The starting design was a 64-residue helical minibinder modelled against the ganglioside GM2 activator from Brachionus.

Target sequence: MLKAICFLAAISAVFAQTKLQWSLCGTSVLQIDNLDVGSMPITHPGQMPFILSGKSIRDIRGAVRSDIQIKRTVNGITLPITCYLVNGNQVGSCVYPDLCLLLKSVLGYEQSNCPQNLIDNDIDCTCPFKIPKRSLDISTVADLPDASTTPIQWIGSGAFDVTIKANDAVGTISCLNLKFSVKPK

Starting binder sequence: MSKEKVKELMEEIGKEFPGLSEKQKKAFEIFKEKVLQYDENASEEEFKKKIKELFEEFMKQIQQ

Here is the predicted structure of the unmutated complex.
């Protein structure tokens, strides 16, 4: 029985990932109970579910400085994507001065097209971030662009290991590790 | 890893970095050339390690 359990655990370790893997890598103002973006691999272009339940234990506001580290695996080779510039804009594993502006540029959310589910959680899609001290129960959809039309086409395929260390003017907000896969439609 | 497979990998990686400056493109071509000089007798593990090392050098060159 013990040998069979160990064997099954080893088999599970070789199976392809079916869901986002997420973990907190430190003390977090944003406490997460569930984070779900649907089935792996994430496909683009198209709609991706975004489900986040948890709470923020204090107000989060102002520019959220984010140190983002990206490791991409393709054909069994892990390639760290360091920070570089394309036409003067940061791309890759950079320290971004305002995470809200980065997400706005990627997802296109503005006050005029803010999903109602975010508004119901007191998030109005304006930058800089305004995320109050409260329970969060987000269930919405993100519209993903075709990665082939972007300056970061490497985001469009492969397995990703991403760490986000976020801070506001008060202090540390969260350290979040995300493991996911991406494939073009 | 066969030379054809290496060429395919280099093409895939190259497509993924559009919008590079001319200096950055030259850095990519140096990376590609060094990978294509891959030791045919190296193990697959040594080959993957070498590609990672050379890719990191490429990324360092294009950070500017």
């Amino acid at each position: 029985m013990l040998k069979a359990i160990c064997f099954l655990a080893a088999i599970s370790a070789v199976f392809a990932q079916t869901k986002l893997q997420w973990s907190l890598c430190g003390t977090s103002v944003l406490q997460i109970d569930n984070l779900d973006v649907g089935s792996m691999p994430i496909t683009h272009p198209g709609q991706m579910p975004f489900i986040l339940s948890g709470k923020s234990i204090r107000d989060i506001r102002g520019a959220v400085r984010s140190d983002i580290q990206i490791k991409r695996t393709v054909n069994g080779i892990t390639l760290p994507i360091t920070c570089y510039l394309v036409n003067g804009n940061q791309v890759g594993s950079c320290v971004y001065p305002d995470l809200c502006l980065l997400l706005k540029s990627v997802l296109g959310y503005e006050q005029s097209n803010c999903p109602q589910n975010l508004i119901d959680n007191d998030i109005d899609c304006t930058c800089p971030f305004k995320i109050p001290k409260r329970s969060l129960d987000i269930s919405t959809v993100a519209d993903l662009p075709d990665a082939s039309t972007t300056p970061i086409q490497w985001i469009g395929s492969g397995a990703f290991d991403v760490t986000i260390k976020a801070n506001d003017a008060v202090g540390t907000i969260s350290c979040l590790n995300l493991k996911f896969s991406v494939k073009p439609k | 890893m066969s030379k054809e497979k290496v060429k395919e990998l280099m093409e895939e990686i190259g497509k993924e970095f559009p919008g590079l400056s001319e200096k950055q493109k030259k850095a990519f071509e140096i990376f590609k050339e060094k990978v294509l000089q891959y030791d045919e007798n190296a193990s697959e593990e040594e080959f993957k390690k070498k590609i990672k090392e050379l890719f990191e050098e490429f990324m360092k060159q294009i950070q500017q």

The binder's third helix lay along the target from Gly76 to Tyr84, while its first helix touched target Leu79. The loop after that first helix reached target Arg72, Tyr84 and Trp154. All structures and binding outcomes described here were computed, and none was measured.

In the first trial, I13M+I51N appeared in the model to leave the binder far worse at binding. Binder Ile13 had rested on target Leu79, and binder Ile51 on target Ile77. The variant could not be placed reliably, though a flexible methionine and a polar asparagine may have suited this hydrophobic strand poorly. The starting design remained the incumbent, the best so far.

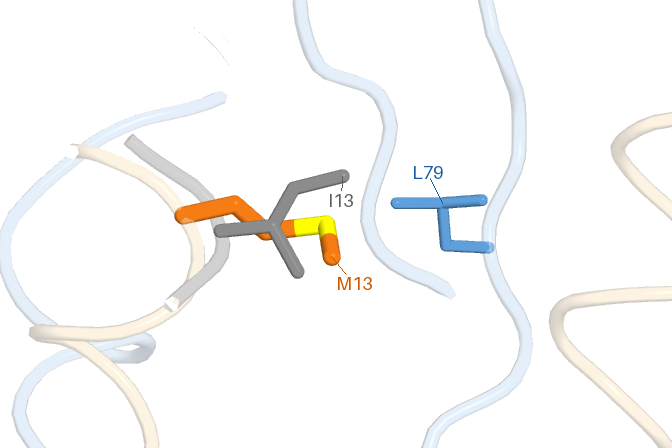
I13M beside target Leu79, with the variant laid onto the earlier pose, the old side chain gray, the new one orange and the target blue. These views use one predicted model apiece and draw its polar contacts as dashes; a bond that most other predictions lack is treated as absent in the text.

For F17Y+K52R, predicted binding held about level, and neither mutation was kept. Binder Phe17 had contacted target Tyr84 and Trp154. Tyrosine, with its added hydroxyl, kept the first, left the second and hydrogen-bonded to the backbone of target Thr82. Binder Lys52 had leaned on target Pro80, whereas arginine only grazed target Thr78 and Leu79. The pose shifted, and gains and losses perhaps cancelled.

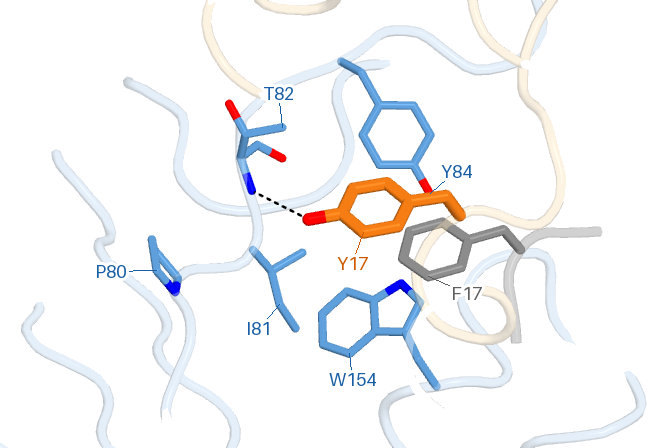
F17Y with target Thr82, Tyr84 and Trp154.

With L9I+F17P installed, the design was predicted to be a far superior binder. In the first helix, Ile9 settled against target Asn75, which leucine had only brushed. In the binder's loop, Pro17 kept contact with target Trp154 but gave up Tyr84. Elsewhere, hydrogen bonds formed to the backbone of target Asn75 and Cys83, while binder Glu16 lost its salt bridge to target Arg72. Proline may have stiffened the loop usefully, but its effect could not be separated from the isoleucine's. Both were carried forward.

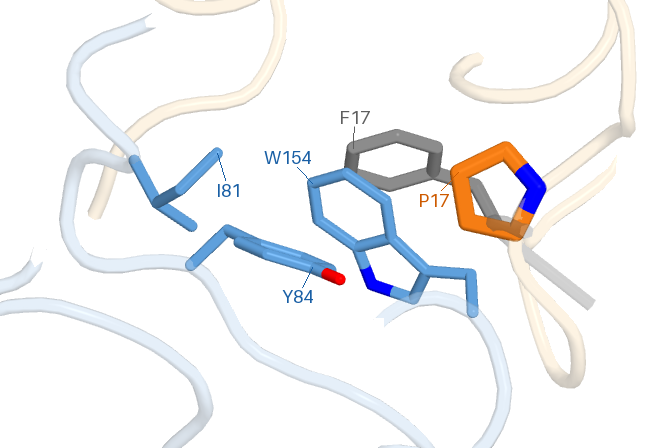
F17P with target Ile81, Tyr84 and Trp154.

The computed call for F55H+I62Y was that binding was up. In the third helix, Phe55 had touched target Leu79, Ile81 and Trp154, and the smaller, more polar histidine sat on Leu79 and Pro80. Binder Tyr62 kept isoleucine's contact with target Tyr84, added Thr82 and hydrogen-bonded to the backbone of Leu85. A ring with a polar tip plausibly suited that mix of side chains and accessible backbone. The pose also moved, pairing binder Glu12 with target Arg72 in a salt bridge. Both mutations joined the incumbent.

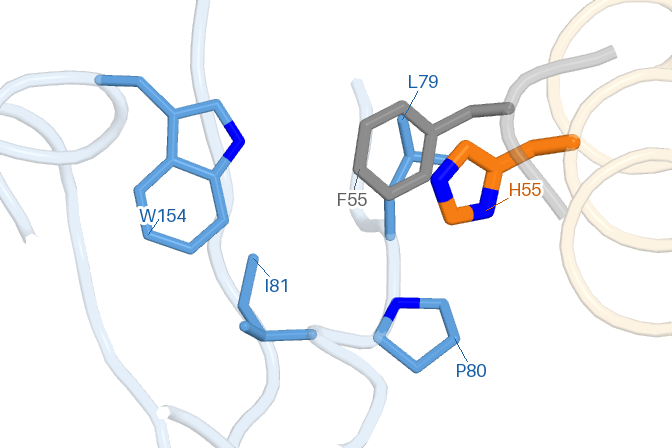
F55H with target Leu79, Pro80, Ile81 and Trp154.

The K15M+F58W variant's modelled affinity seemed lower than the incumbent's. Binder Lys15 had lain against target Trp154, and methionine reached Leu79 and Ile81 as well. Binder Phe58 had skimmed target Tyr84, but tryptophan found no lasting partner. Loss of the salt bridge to target Arg72 may have outweighed the extra hydrophobic contact, and the pair was dropped.

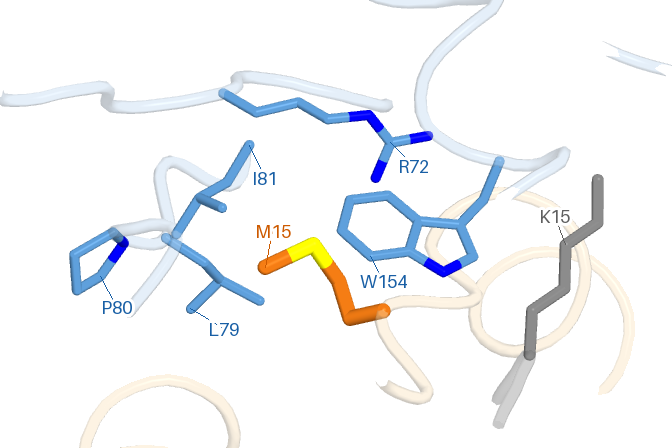
K15M with target Leu79, Ile81 and Trp154, the old binder laid onto the new pose.

In the model, P17E+P18S appeared to leave the binder worse at binding. In the incumbent, these loop prolines together covered target Tyr84, Val86 and Trp154. Binder Glu17 made no consistent contact, while Ser18 hydrogen-bonded to the backbone of target Pro151 and Gln153. Those bonds probably could not replace the fit of proline rings against aromatic side chains. The prolines stayed.

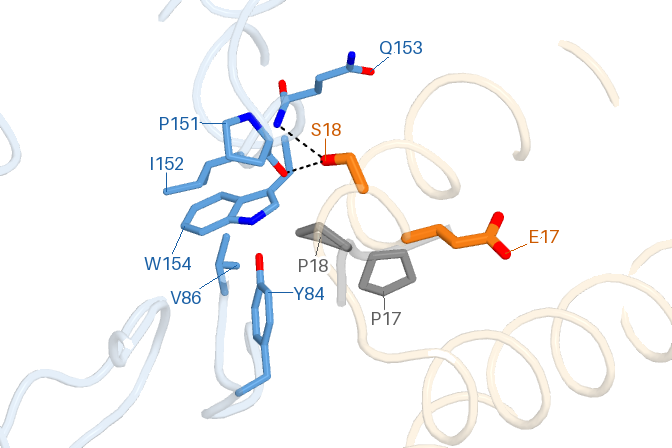
P17E+P18S with target Tyr84, Val86, Pro151, Gln153 and Trp154.

When E8D+M59F was tried, predicted binding worsened. Binder Glu8 had made a backbone hydrogen bond to target Asn75, which aspartate scarcely touched. Binder Met59 had spanned target Pro80 and Thr82, but phenylalanine met only Thr82, perhaps because a rigid ring followed the surface less well. Neither mutation was retained.

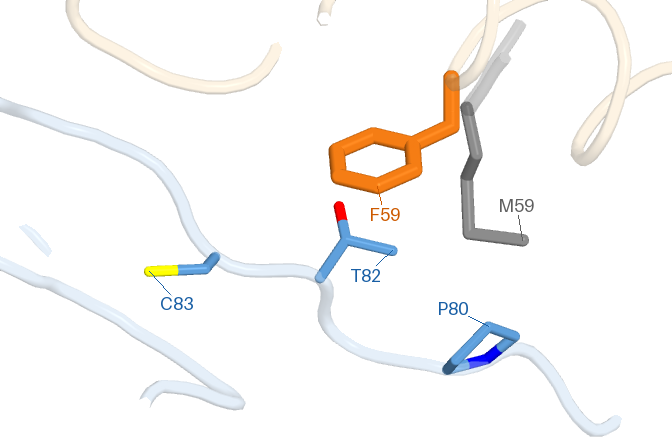
M59F with target Pro80, Thr82 and Cys83.

Carrying E16M+K48E, the design was expected to be a far inferior binder. Binder Glu16 had been marginal beside target Trp154, and methionine gained no hold there. Binder Lys48 had lain along target Gly76 and Ile77, contacts that glutamate lost. Its shorter chain and reversed charge offered a possible explanation, though the trial did not isolate it. The incumbent stood.

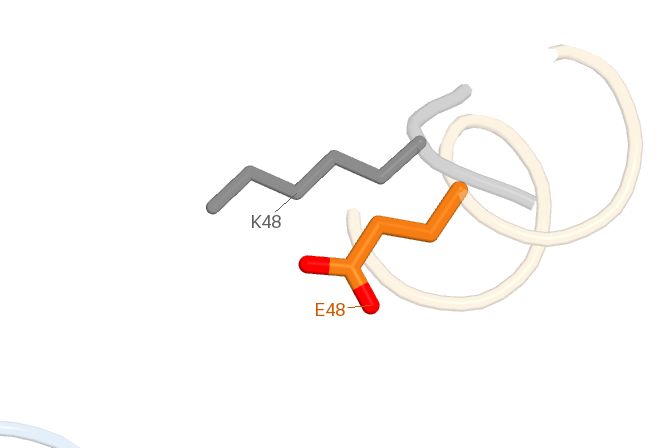
K48E, with the old binder laid onto the new pose and no target residue near enough to draw.

For I51F+H55F, the model's call was that binding was sharply down. Binder Phe51 touched target Ile77 and Leu79 just as isoleucine had, while the restored Phe55 kept target Leu79 but lost Pro80. The salt bridge to target Arg72 also disappeared. Two phenyl rings a helical turn apart may have crowded the interface, and both were discarded.

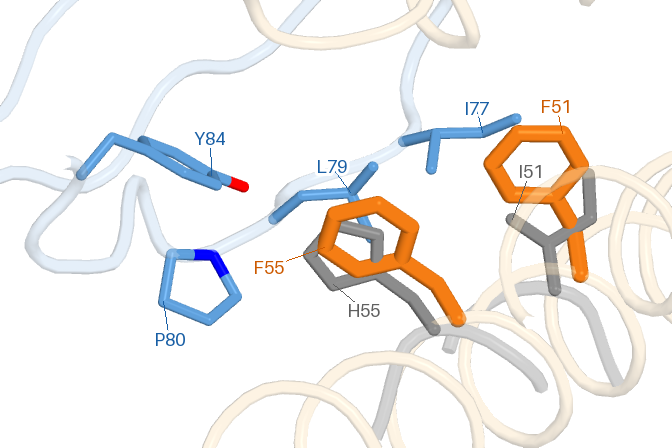
I51F+H55F with target Ile77, Leu79, Pro80 and Tyr84.

The predicted affinity of E8M+I9L looked far lower than the incumbent's. Binder Glu8 and Ile9 had engaged target Asn75 and Ile77 respectively, and no dependable pose emerged for their replacements. Leucine had been compatible with a pose in the starting design, so the contacts left the size of this loss unexplained.

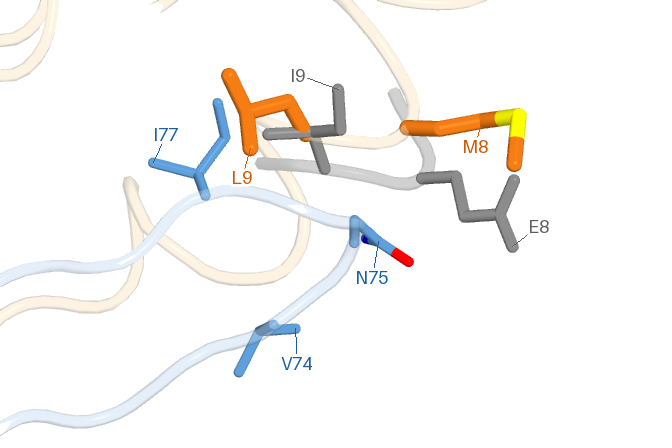
E8M+I9L with target Val74, Asn75 and Ile77.

As modelled, E8Q+K48R appeared to make the binder much worse at binding than the incumbent. Binder Gln8 lost the backbone hydrogen bond to target Asn75. Binder Arg48 preserved lysine's contacts with target Gly76 and Ile77 and even added a hydrogen bond to the Gly76 backbone. Such modest changes did not account for so large a drop.

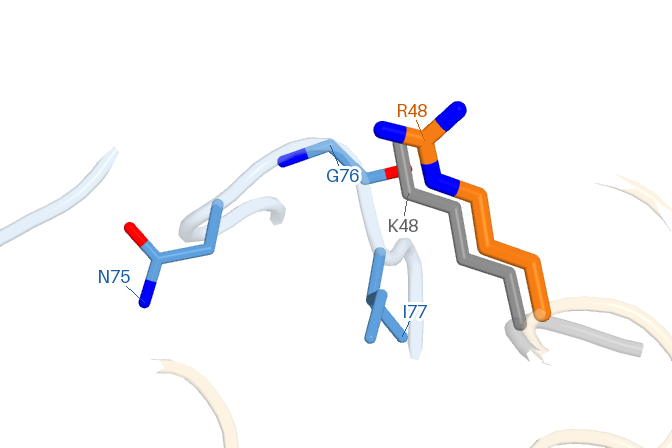
K48R with target Asn75, Gly76 and Ile77.

The next trial concerned E12G+Y62W, and computed binding worsened greatly. Binder Glu12 had paired with target Arg72 and touched Val74, while binder Tyr62 had bonded to the backbone of target Leu85. The variant's placement was uncertain. Glycine removed the charge and may have loosened the helix, and tryptophan added bulk without tyrosine's hydroxyl. Neither was kept.

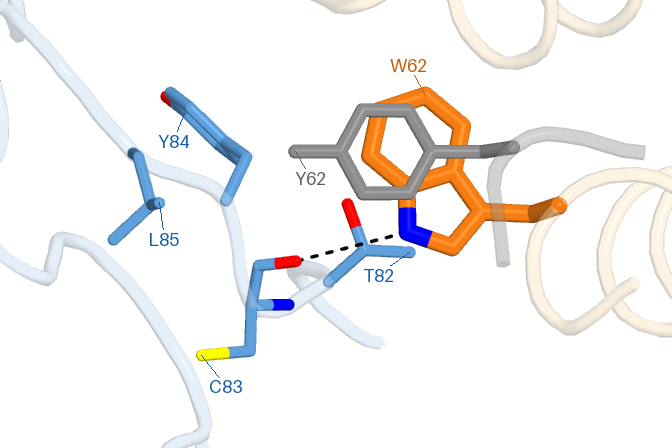
Y62W with target Thr82, Cys83, Tyr84 and Leu85.

With E12R+K48H in place, the binder was predicted to be far inferior to the incumbent, and no trustworthy pose was found. Arginine at binder position 12 would presumably repel target Arg72, which glutamate had attracted. Histidine at binder position 48 may also have lacked lysine's reach along target Gly76 and Ile77.

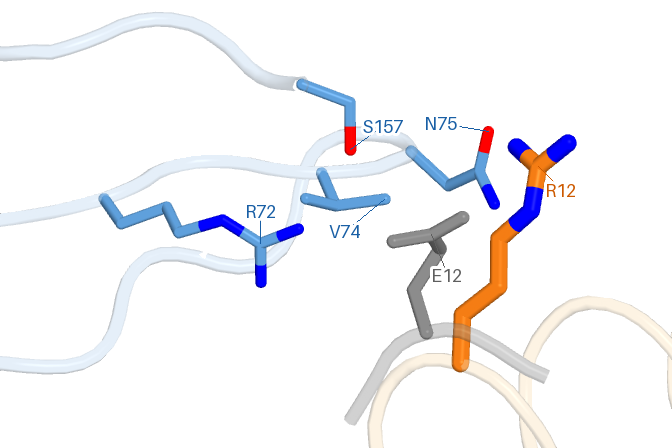
E12R with target Arg72, Val74, Asn75 and Ser157.

The prediction for F58V+Q63S put binding far down. Binder Gln63 had hydrogen-bonded to target Thr82, a link the shorter serine lost. Binder Val58 gave up phenylalanine's faint touch on target Tyr84. Since the variant with tryptophan there also fared worse, Phe58 may have helped support the binder's own fold. The incumbent was unchanged.

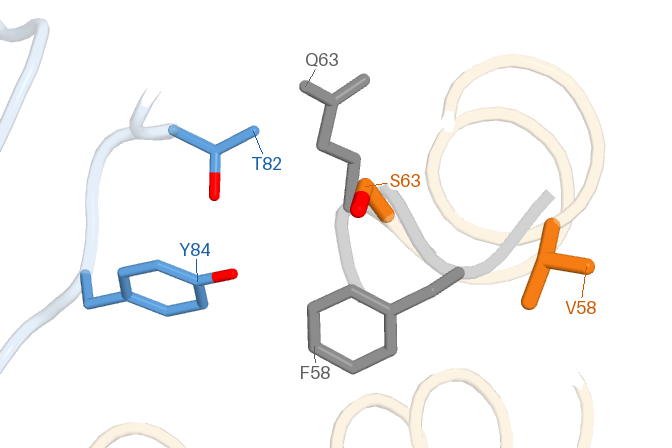
F58V+Q63S with target Thr82 and Tyr84.

Seemingly, I9T+E12A had a lower computed affinity than the incumbent. Binder Thr9 only grazed target Asn75 and Ile77, where isoleucine had rested on the latter. Binder Ala12 kept contact with target Val74 but exchanged the salt bridge to Arg72 for a backbone hydrogen bond. Reduced hydrophobic contact and the missing charge could both have contributed.

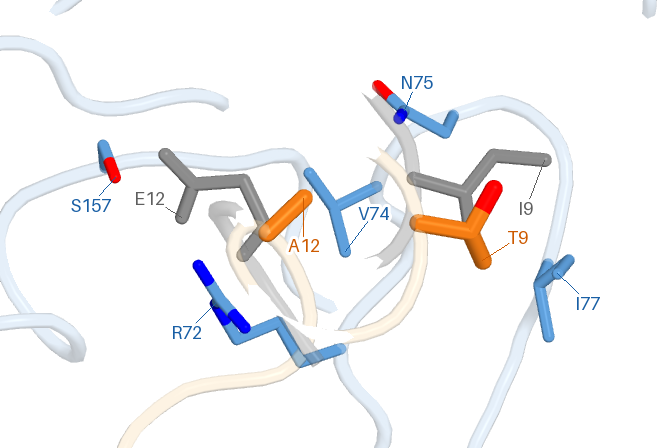
I9T+E12A with target Arg72, Val74, Asn75 and Ile77.

In the model, I9N+P18V appeared to leave the binder far worse at binding. Binder Ile9 had met target Ile77, and binder Pro18 had nestled against target Val86 and Trp154. No reliable pose was available, but asparagine was plausibly too polar for its site, and valine may have let the loop relax.

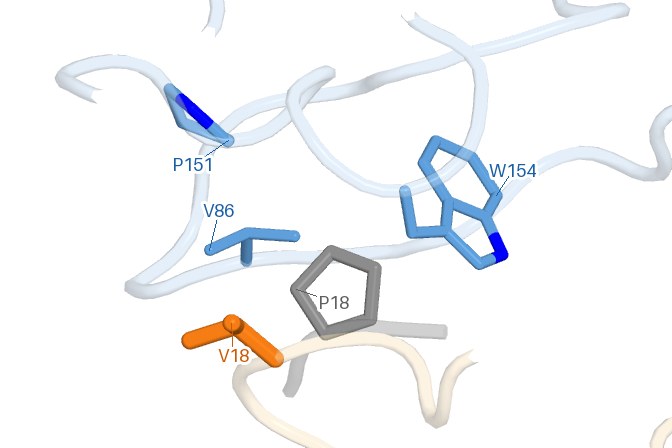
P18V with target Val86, Pro151 and Trp154, the variant laid onto the earlier pose.

The best design overall was therefore L9I+F17P+F55H+I62Y, with a confidently modelled interface and predicted binding far better than the start.

Final binder sequence: MSKEKVKEIMEEIGKEPPGLSEKQKKAFEIFKEKVLQYDENASEEEFKKKIKELHEEFMKQYQQ

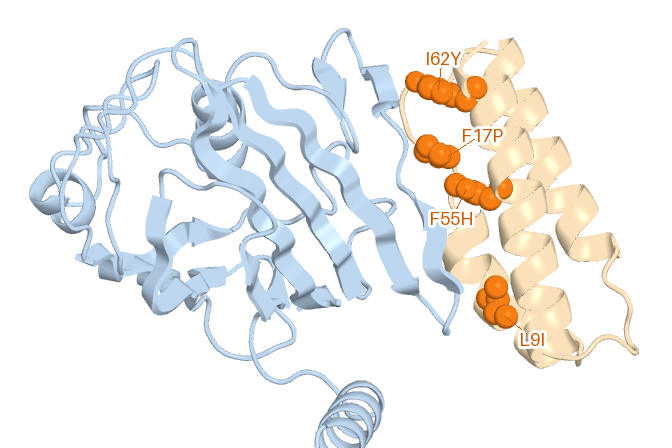
The final complex, with the target pale blue, the binder pale orange and the side chains that differ from the start as orange spheres.

The predictions favored a binder that covered target Ile77 and Leu79 with isoleucines at positions 9, 13 and 51, flanked by Lys48, and that set loop prolines 17 and 18 against target Tyr84, Val86 and Trp154. Along the third helix, they favored compact His55 and flexible Met59 over target Pro80. Polar links completed the interface, from binder Glu12 to target Arg72, binder Tyr62 to the target Leu85 backbone, binder Gln63 to target Thr82, and the binder Glu8 backbone to target Asn75. They disfavored variants with polar residues at binder positions 9 or 51, phenylalanines at both 51 and 55, no negative charge at 12, or replacements for Glu8, Lys48, Phe58 or the prolines. Because every mutation came with a partner, these preferences for individual positions remained inferences.